Student: The target is an oxidoreductase C-terminal domain-containing protein from Streptomyces, and the binder is a nanobody. The sequences are:
Target: MPGNTLTLRGTSGGGDGWSVCRLRGDRLTAVLAVDRPRDLAQARRLITAATPVDPGRIADPDAPLKTAARAAVGEAVGAV
Starting nanobody: QVQLQESGGGSVQAGGSLRLSCVASGSTSNIFPIDWYRQAPGKQRELVAGIANSVTTYYGDFVKGRFTISRDNAKNTVYLQMDSLKPEDTAVYYCAALKRITPTTLREYWGHGTQVTVSS

Structure prediction before any mutation:
């Protein structure tokens, strides 16, 4: 399987809840969220749209998950 | 490094009850949640319930108060009490543990599953 990563957002004892994001490459494929309804809603949208994400941004629990989305950029077609 | 063994599955009539057990062994330090998932044929695996920090519990939306997760730390065992069972609950039930390996990275461990069958 291409690189699967489980990333924890938040702390297991923190008052802000926590979430676990499954990434495959630069795509979010699954989420488990406890007391983090915004993480749940935003992750579902990213998963459904297959939006490319910055994996490093996923691990920042203080940033909304949607900010991990990379801008949609047309693939450069080789000028050859 | 972590072994999980489910038990307690079986066949029951609609409206009945079952209690599933998940026993964890091996290198069980730094396990932060232990969860139950289920998977029916042709469907995606879905969260049923989980317990973190021995006191924090959470449930999938379909549970609607019918299931209760609990933990016996002395036995390294997590229980799923399933009441008011419906035919839609028919699935293989899996225990999963997430072990923290860095501040932001987890490793998952899965049991082999136990079959639950609910007849009309």
């Amino acid at each position: 399987m291409p690189g699967n990563t489980l990333t924890l957002r938040g702390t297991s004892g923190g008052g802000d809840g926590w979430s676990v994001c499954r990434l495959r490459g630069d795509r979010l494929t699954a989420v488990l969220a406890v007391d983090r309804p915004r993480d749940l809603a935003q992750a579902r949208r990213l998963i459904t749209a297959a939006t490319p994400v910055d994996p490093g941004r996923i691990a920042d629990p203080d940033a909304p998950l949607k900010t991990a989305a990379r801008a949609a950029v047309g693939e450069a077609v080789g000028a050859v | 490094q972590v072994q999980l063994q489910e038990s307690g599955g079986g066949s029951v009539q609609a409206g009945g009850s079952l209690r599933l057990s998940c026993v964890a062994s091996g290198s069980t330090s730094n396990i932060f949640p232990i969860d139950w998932y289920r998977q029916a044929p042709g469907k995606q695996r879905e969260l049923v319930a989980g317990i973190a920090n021995s006191v924090t519990t959470y449930y999938g939306d379909f549970v609607k108060g019918r299931f209760t997760i609990s933990r016996d730390n002395a036995k390294n065992t997590v229980y799923l009490q399933m009441d008011s069972l419906k035919p839609e609950d028919t699935a293989v039930y899996y225990c999963a543990a997430l072990k923290r390996i860095t501040p932001t990275t987890l490793r998952e461990y899965w049991g082999h599953g136990t079959q639950v069958t609910v007849s009309s």
How does this starting design sit?

Tutor: Its three loops lie across target strands carrying Leu6, Leu8, Trp18, Val20, Arg22, Leu32 and Val34, beside loop residues Ser12, Gly13 and Ala59. In the binder's CDR1, Phe32 packs on Leu8, Ser12 and Trp18, and Pro33 also meets Trp18. In CDR2, Tyr58 covers Trp18, Leu32 and Val34, while Asn53 hydrogen-bonds to Ser12's backbone. In CDR3, Thr104 and Leu106 pair backbone to backbone with Leu8 and Leu6, and Glu108 forms a salt bridge with Arg22. Binder numbers simply count along the chain. All of this, structures and rankings alike, is computed by a prediction model; no assay has measured it.

Student: Call the best design so far the parent. The first mutant has two replacements: isoleucine in place of Thr28, which has no steady target contact, and aspartate in place of Ala52, which only grazes Trp18. Where does it land relative to the parent?

Tutor: Above it, by prediction, so it becomes the parent. Asp52 now packs on Ser12 and Trp18 and hydrogen-bonds to Trp18, and the binder's Ser54 gains a bond to Gly13's backbone. Ile28 still touches nothing steadily. The likely reason is the polar contact Asp52 adds, though the two replacements aren't separated.

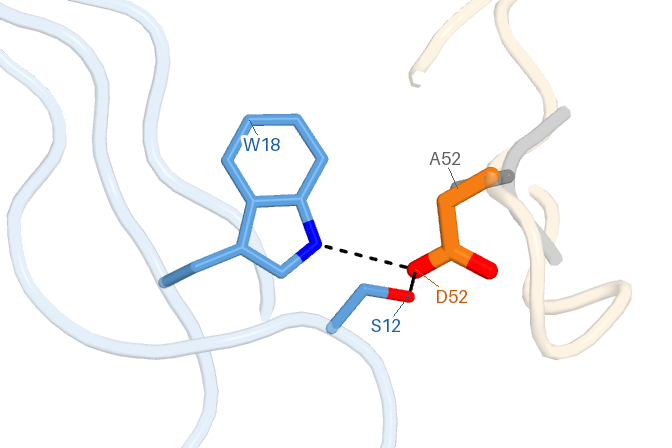
Aspartate in place of Ala52, with the old side chain gray, the new one orange, and target residues Ser12 and Trp18 blue. The close-ups each come from a single predicted structure, whose polar contacts are dashed; the text counts only contacts that most of the models share.

Student: Next, phenylalanine in place of Leu106 and lysine in place of Arg107. Leu106 pairs with Leu6 through its backbone and packs on Leu8 and Val20; Arg107 has no steady contact. How should this mutant rank against the parent in predicted binding?

Tutor: Far below it, so the parent stays. The model finds no placement it trusts, leaving no new contacts to read. Phenylalanine is greasy too, so its larger size may be what fits badly, but lysine's share is unknown.

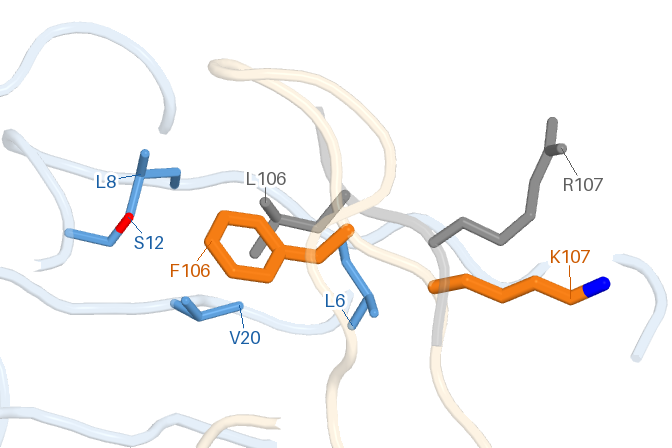
Phenylalanine in place of Leu106 and lysine in place of Arg107, near target residues Leu6, Leu8, Ser12 and Val20.

Student: Now methionine in place of Phe32, which packs on Leu8, Ser12 and Trp18, and tyrosine in place of Glu108, which packs on Leu6 and holds the salt bridge with Arg22. Is it true that predicted binding would be unaffected?

Tutor: No, it is predicted to drop sharply, and the parent is kept. The docked arrangement is lost. Tyrosine carries no negative charge to answer Arg22, a plausible cause, but the methionine changed at the same time.

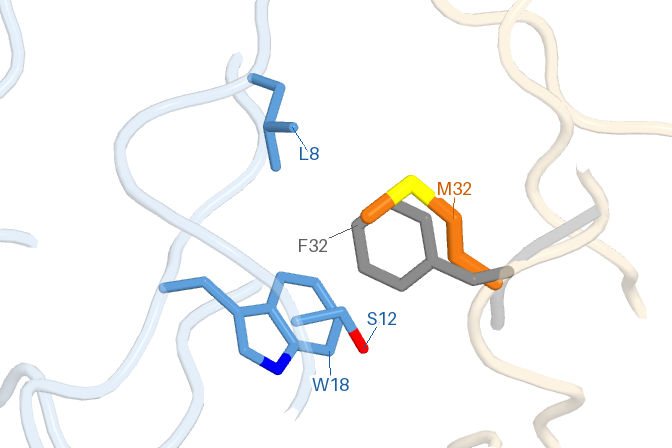
Methionine in place of Phe32, with target residues Leu8, Ser12 and Trp18.

Student: What about valine in place of Asp52, which packs on Ser12 and Trp18 and hydrogen-bonds to Trp18, plus proline in place of that same Glu108? Where does the mutant land?

Tutor: Far below the parent in the predictions, so nothing changes hands. Again the model cannot settle on a pose. Both replacements remove an acidic side chain that had a polar partner on the target, which probably hurts; the pair doesn't show which matters more.

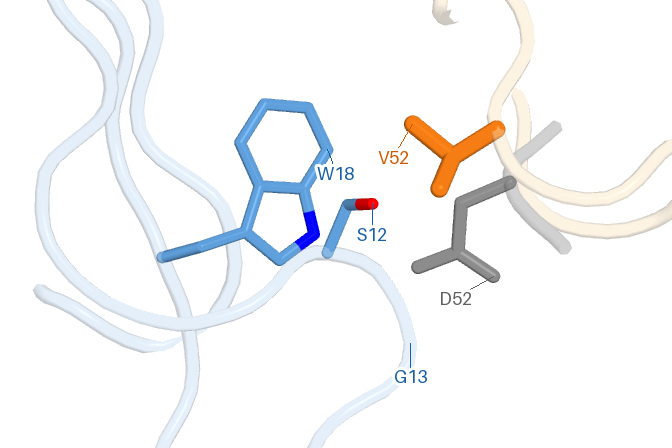
Valine in place of Asp52, with target residues Ser12, Gly13 and Trp18.

Student: Then aspartate in place of Asn53, which in the parent only brushes Ser12, and glycine in place of Val55, which has no steady contact. How should this one rank?

Tutor: Above the parent, on the model's reckoning, and it takes over that role. Asp53 hydrogen-bonds to Ser12. Ser54 now packs on Ser12 but gives up its bond to Gly13's backbone. The new polar contact suits the hydroxyl of Ser12, though glycine's contribution can't be told apart.

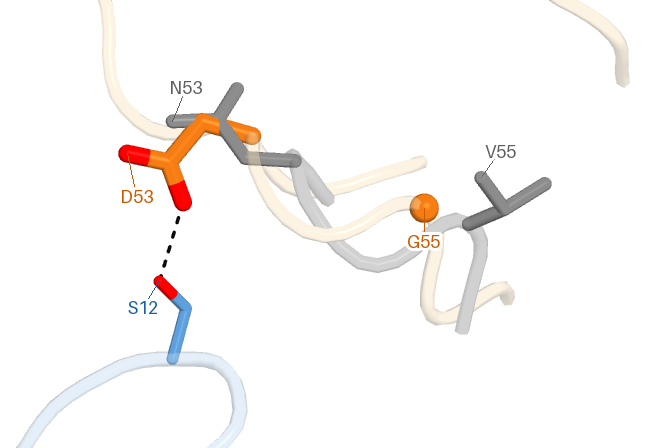
Aspartate in place of Asn53 and glycine in place of Val55, with target residue Ser12.

Student: Suppose alanine goes in place of Asp52, with its Trp18 hydrogen bond, and phenylalanine in place of Asp53, with its Ser12 hydrogen bond. Would predicted binding stay the same?

Tutor: No, a large drop is predicted, and the parent holds. No reliable pose remains. Neither new side chain can form a hydrogen bond, so the loss of polar contacts is a reasonable suspect, with the blame undivided.

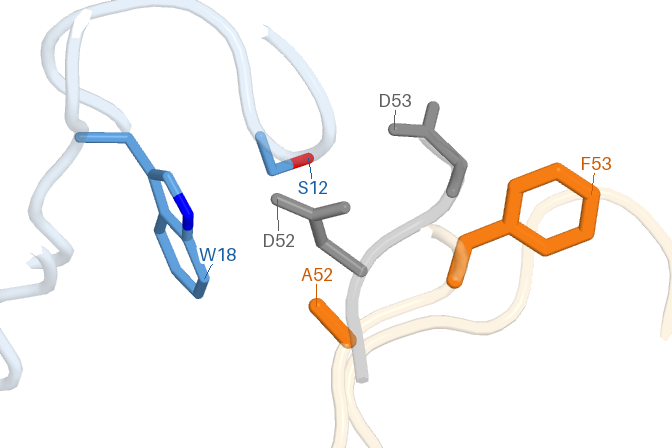
Alanine in place of Asp52 and phenylalanine in place of Asp53, near target residues Ser12 and Trp18.

Student: Next, tyrosine in place of Phe32, still packed on Leu8, Ser12 and Trp18, and aspartate in place of Ser54, which packs on Ser12. Where does this mutant land?

Tutor: Far below the parent, as predicted, and it is dropped. The model gives no dependable placement. Tyrosine stays aromatic, so the third acid in a row, beside Asp52 and Asp53, may be the greater burden; this pair alone can't settle it.

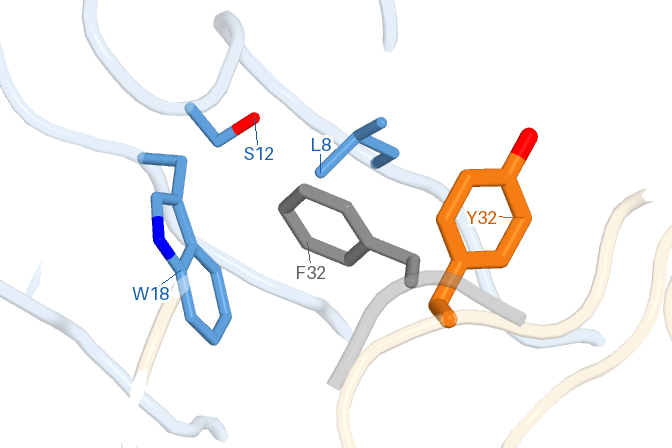
Tyrosine in place of Phe32, laid onto the parent's pose, with target residues Leu8, Ser12 and Trp18.

Student: Try aspartate in place of Ser54 again, now with alanine in place of Asp52, the residue bonded to Trp18. How should it rank?

Tutor: Below the parent in predicted binding, though not drastically; the parent remains. This time the pose survives. Asp54 packs on Ser12 and bonds to Gly13's backbone, while Ala52 merely grazes Trp18. The weaker contact at 52 probably costs more than Asp54 brings.

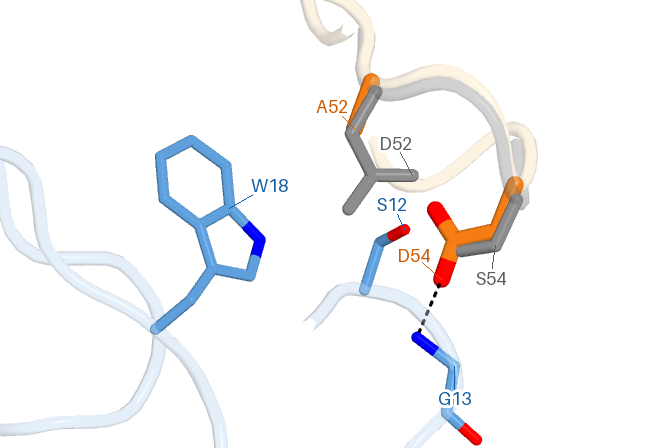
Aspartate in place of Ser54 and alanine in place of Asp52, with target residues Ser12, Gly13 and Trp18.

Student: Now valine in place of Tyr58, which covers Trp18, Leu32 and Val34, and tyrosine in place of Glu108, the partner of Arg22. Is predicted binding unaffected?

Tutor: No, it is expected to fall a long way, and the parent stays. No confident arrangement emerges. Valine is smaller and not aromatic, so it likely covers Trp18 less well, but the lost charge at 108 is an equally fair explanation.

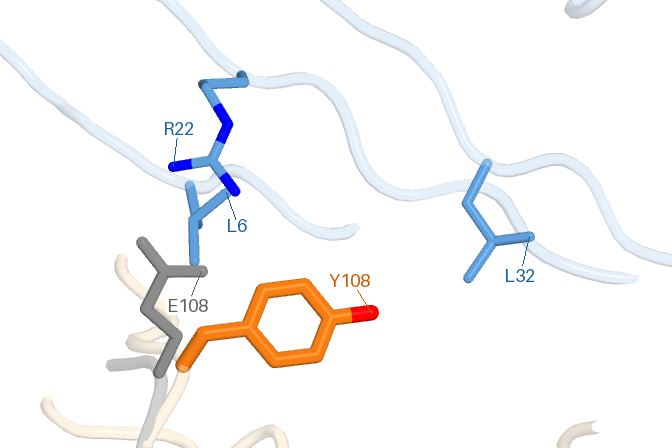
Tyrosine in place of Glu108, laid onto the parent's pose, with target residues Leu6, Arg22 and Leu32.

Student: Alanine in place of Asp52 once more, this time with valine in place of Ile101, which has no steady contact. Where does it land?

Tutor: Below the parent, by a plain predicted margin, so it isn't kept. Ala52 only skims Trp18, and Val101 touches nothing steadily. Losing the hydrogen bond to Trp18 is the likeliest reason.

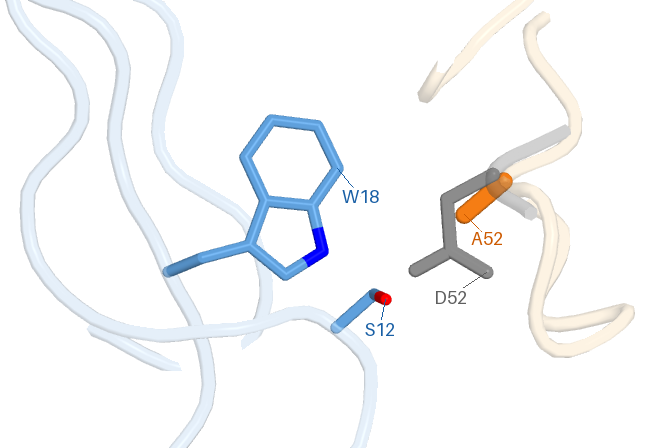
Alanine in place of Asp52, with target residues Ser12 and Trp18.

Student: Then aspartate in place of Ser54, which packs on Ser12, and leucine in place of Thr104, which pairs with Leu8 through its backbone and packs on Ala59. How should this mutant rank?

Tutor: Far below the parent in the modelled ranking; the parent is unchanged. The pose is no longer trusted. Leucine is bulkier than threonine and might crowd Ala59, but Asp54 is present too, so the cause stays open.

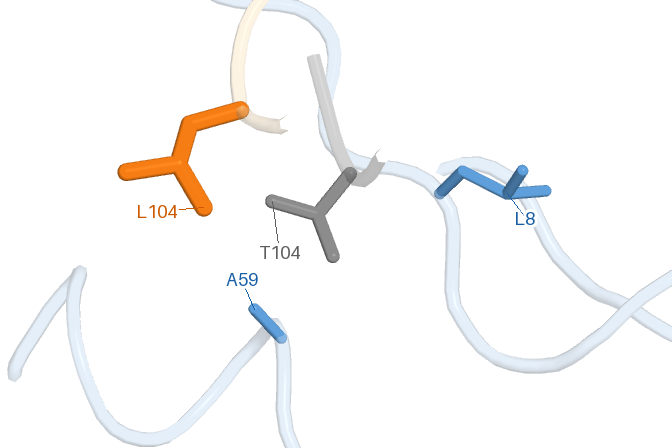
Leucine in place of Thr104, laid onto the parent's pose, with target residues Leu8 and Ala59.

Student: So take aspartate in place of Ser54 alone. Does it leave predicted binding unaffected?

Tutor: No, binding is predicted to drop steeply, and the parent stays. With no other change present, this replacement is enough to lose the confident pose. Three neighbouring negative charges may repel one another, which would also fit the milder loss when Asp52 was alanine.

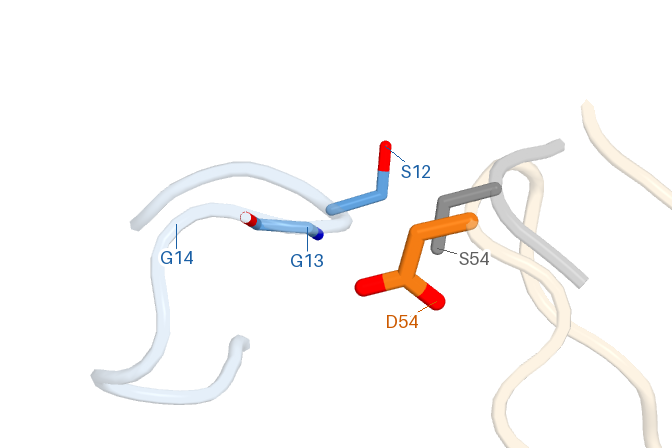
Aspartate in place of Ser54, laid onto the parent's pose, with target residues Ser12, Gly13 and Gly14.

Student: Next, methionine in place of Arg100, which lightly touches Leu8, and valine in place of Thr104, with its backbone pairing to Leu8 and packing on Ala59. Where does it land?

Tutor: Far below the parent, the model predicts, so it goes no further. No firm pose is found. The contacts don't explain this well: valine is close to threonine in size, and Arg100 had little to lose.

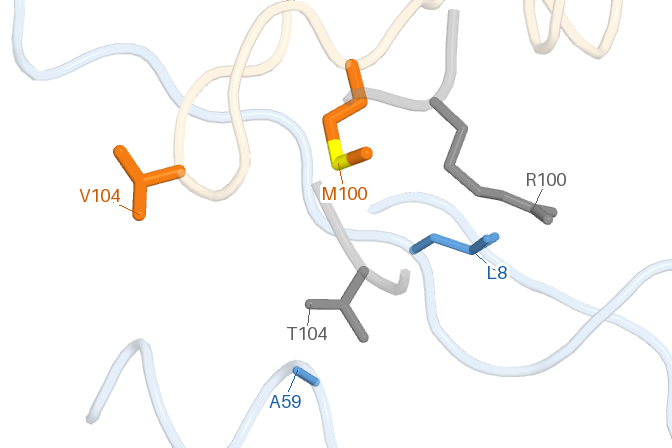
Valine in place of Thr104 and methionine in place of Arg100, laid onto the parent's pose, with target residues Leu8 and Ala59.

Student: Now a single replacement: serine in place of Pro33, which packs on Trp18. How should it rank?

Tutor: Above the parent in predicted binding, and it becomes the new parent. Ser33 makes no steady contact itself, but Ser54 regains its bond to Gly13's backbone. That bond may outweigh the lost packing, although the contacts account for the gain only in part.

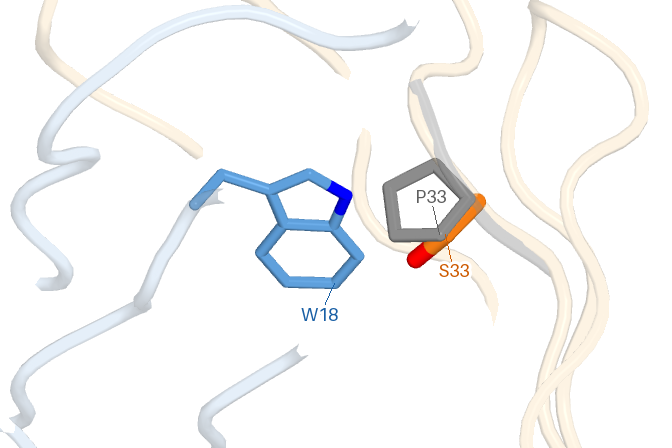
Serine in place of Pro33, with target residue Trp18.

Student: Consider tyrosine in place of Arg100, still only lightly on Leu8, and glutamine in place of Leu106, which pairs with Leu6 and packs on Leu8 and Val20. Would predicted binding hold steady?

Tutor: No, a severe drop is predicted, and the parent survives. The model loses the docked pose. Polar glutamine is probably a poor match for greasy Leu8 and Val20, though Tyr100 may contribute.

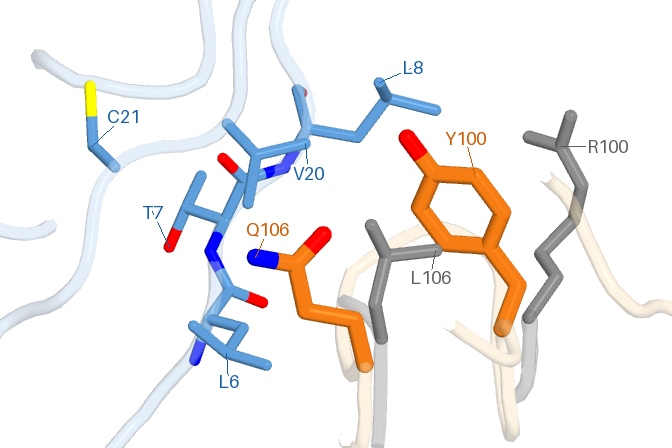
Glutamine in place of Leu106 and tyrosine in place of Arg100, laid onto the parent's pose, with target residues Leu6, Thr7, Leu8, Val20 and Cys21.

Student: What of proline alone in place of Arg107, which just reaches Leu6? Where does that mutant land?

Tutor: Far below the parent in the predictions, so it is set aside. No trusted pose remains. Arg107's slight contact can't explain so large a loss; proline's stiffness may disturb the neighbouring backbone instead.

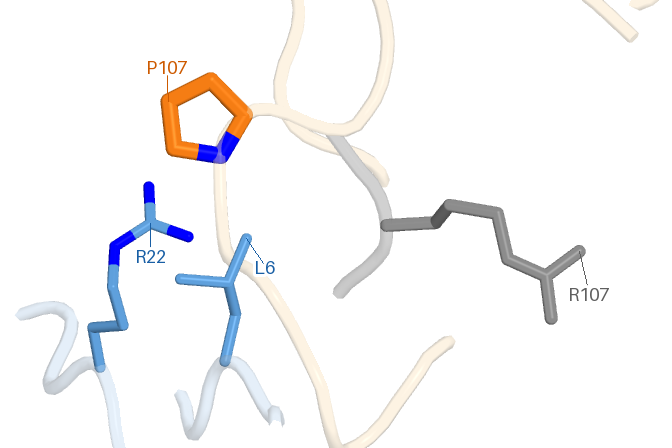
Proline in place of Arg107, laid onto the parent's pose, with target residues Leu6 and Arg22.

Student: Then leucine in place of Asp52 and tyrosine in place of Asp53, which hydrogen-bond to Trp18 and Ser12 respectively. How should this rank?

Tutor: Far below the parent, by prediction, and the parent stays. Here contacts can be read. Leu52 still packs on Ser12 and Trp18 but without the hydrogen bond, and Tyr53 barely meets Ser12. Ser54 loses both its contacts, while Leu98, Arg107 and Glu108 pick up new ones at Leu6 or Asn4 of the target. Those apparently don't make up for the lost polar contacts.

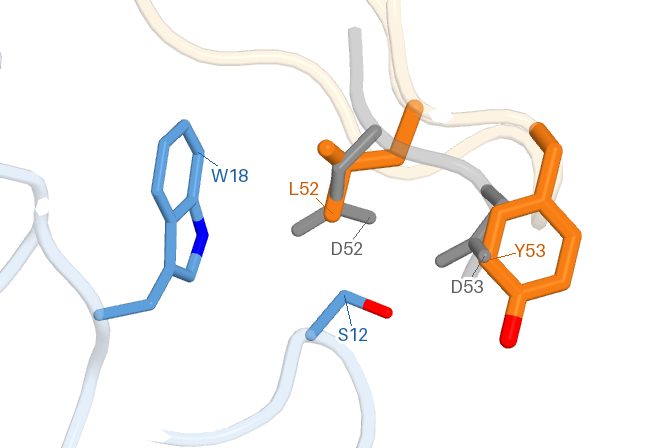
Leucine in place of Asp52 and tyrosine in place of Asp53, with target residues Ser12 and Trp18.

Student: And asparagine alone in place of Phe32, which packs on Leu8, Ser12 and Trp18? Is predicted binding unaffected?

Tutor: Yes, essentially, so the parent is retained. Asn32 touches those three residues only lightly. Ser33 now packs on Trp18 and Arg100 on Leu8, but Ser54 loses its contacts and Leu98 leaves Val20. Gains and losses may roughly cancel.

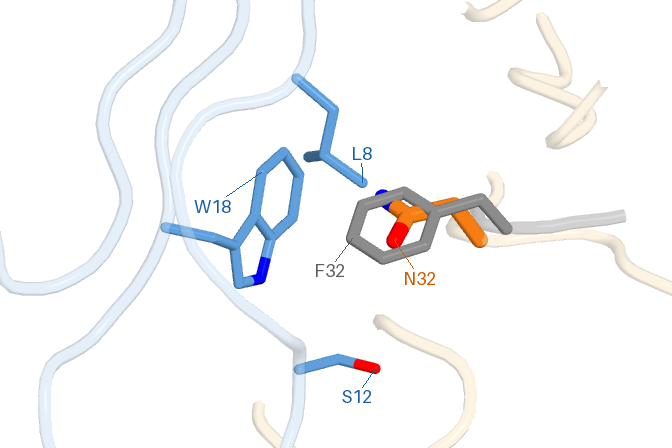
Asparagine in place of Phe32, with target residues Leu8, Ser12 and Trp18.

Student: Which design is best overall, then?

Tutor: The parent from the serine replacement at 33. It carries Ile28, Ser33, Asp52, Asp53 and Gly55, is predicted to bind far better than the start, and has a confident modelled interface.
Final nanobody: QVQLQESGGGSVQAGGSLRLSCVASGSISNIFSIDWYRQAPGKQRELVAGIDDSGTTYYGDFVKGRFTISRDNAKNTVYLQMDSLKPEDTAVYYCAALKRITPTTLREYWGHGTQVTVSS

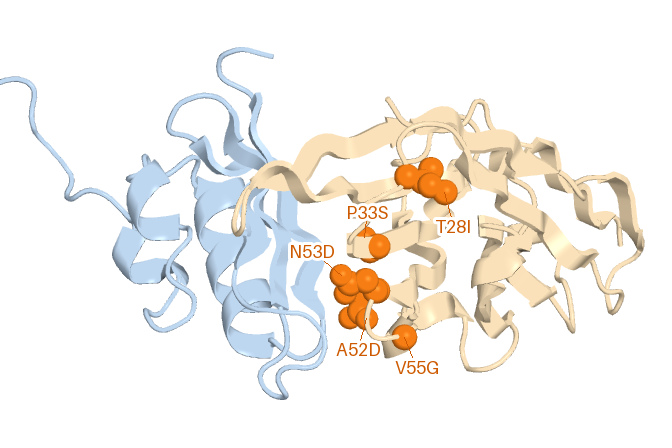
The whole final complex, with the target pale blue, the binder pale orange, and side chains that differ from the start shown as orange spheres.

Student: What does this target want from a binder?

Tutor: The predictions favor a polar CDR2 tip over a greasy CDR3 edge. At 52, aspartate serves Trp18 best; alanine is weaker in both less disruptive pairs. At 53, aspartate suits Ser12, while phenylalanine and tyrosine fail alongside changes at 52. Keep 54 a small serine: aspartate fails there alone when 52 and 53 are already acidic.

In CDR3, keep Leu106 against Leu8 and Val20, Glu108 opposite Arg22, and Thr104 beside Leu8 and Ala59. Every replacement tried at these three fails, but always with a partner, so the individual costs are uncertain. Avoid proline at 107, which fails alone. Tyr58 looks useful over Trp18 and Val34, on equally mixed evidence.

CDR1 is more forgiving: serine at 33 is favored over proline, and asparagine at 32 matches phenylalanine. Packing on Trp18 from there is welcome but not, by these predictions, indispensable.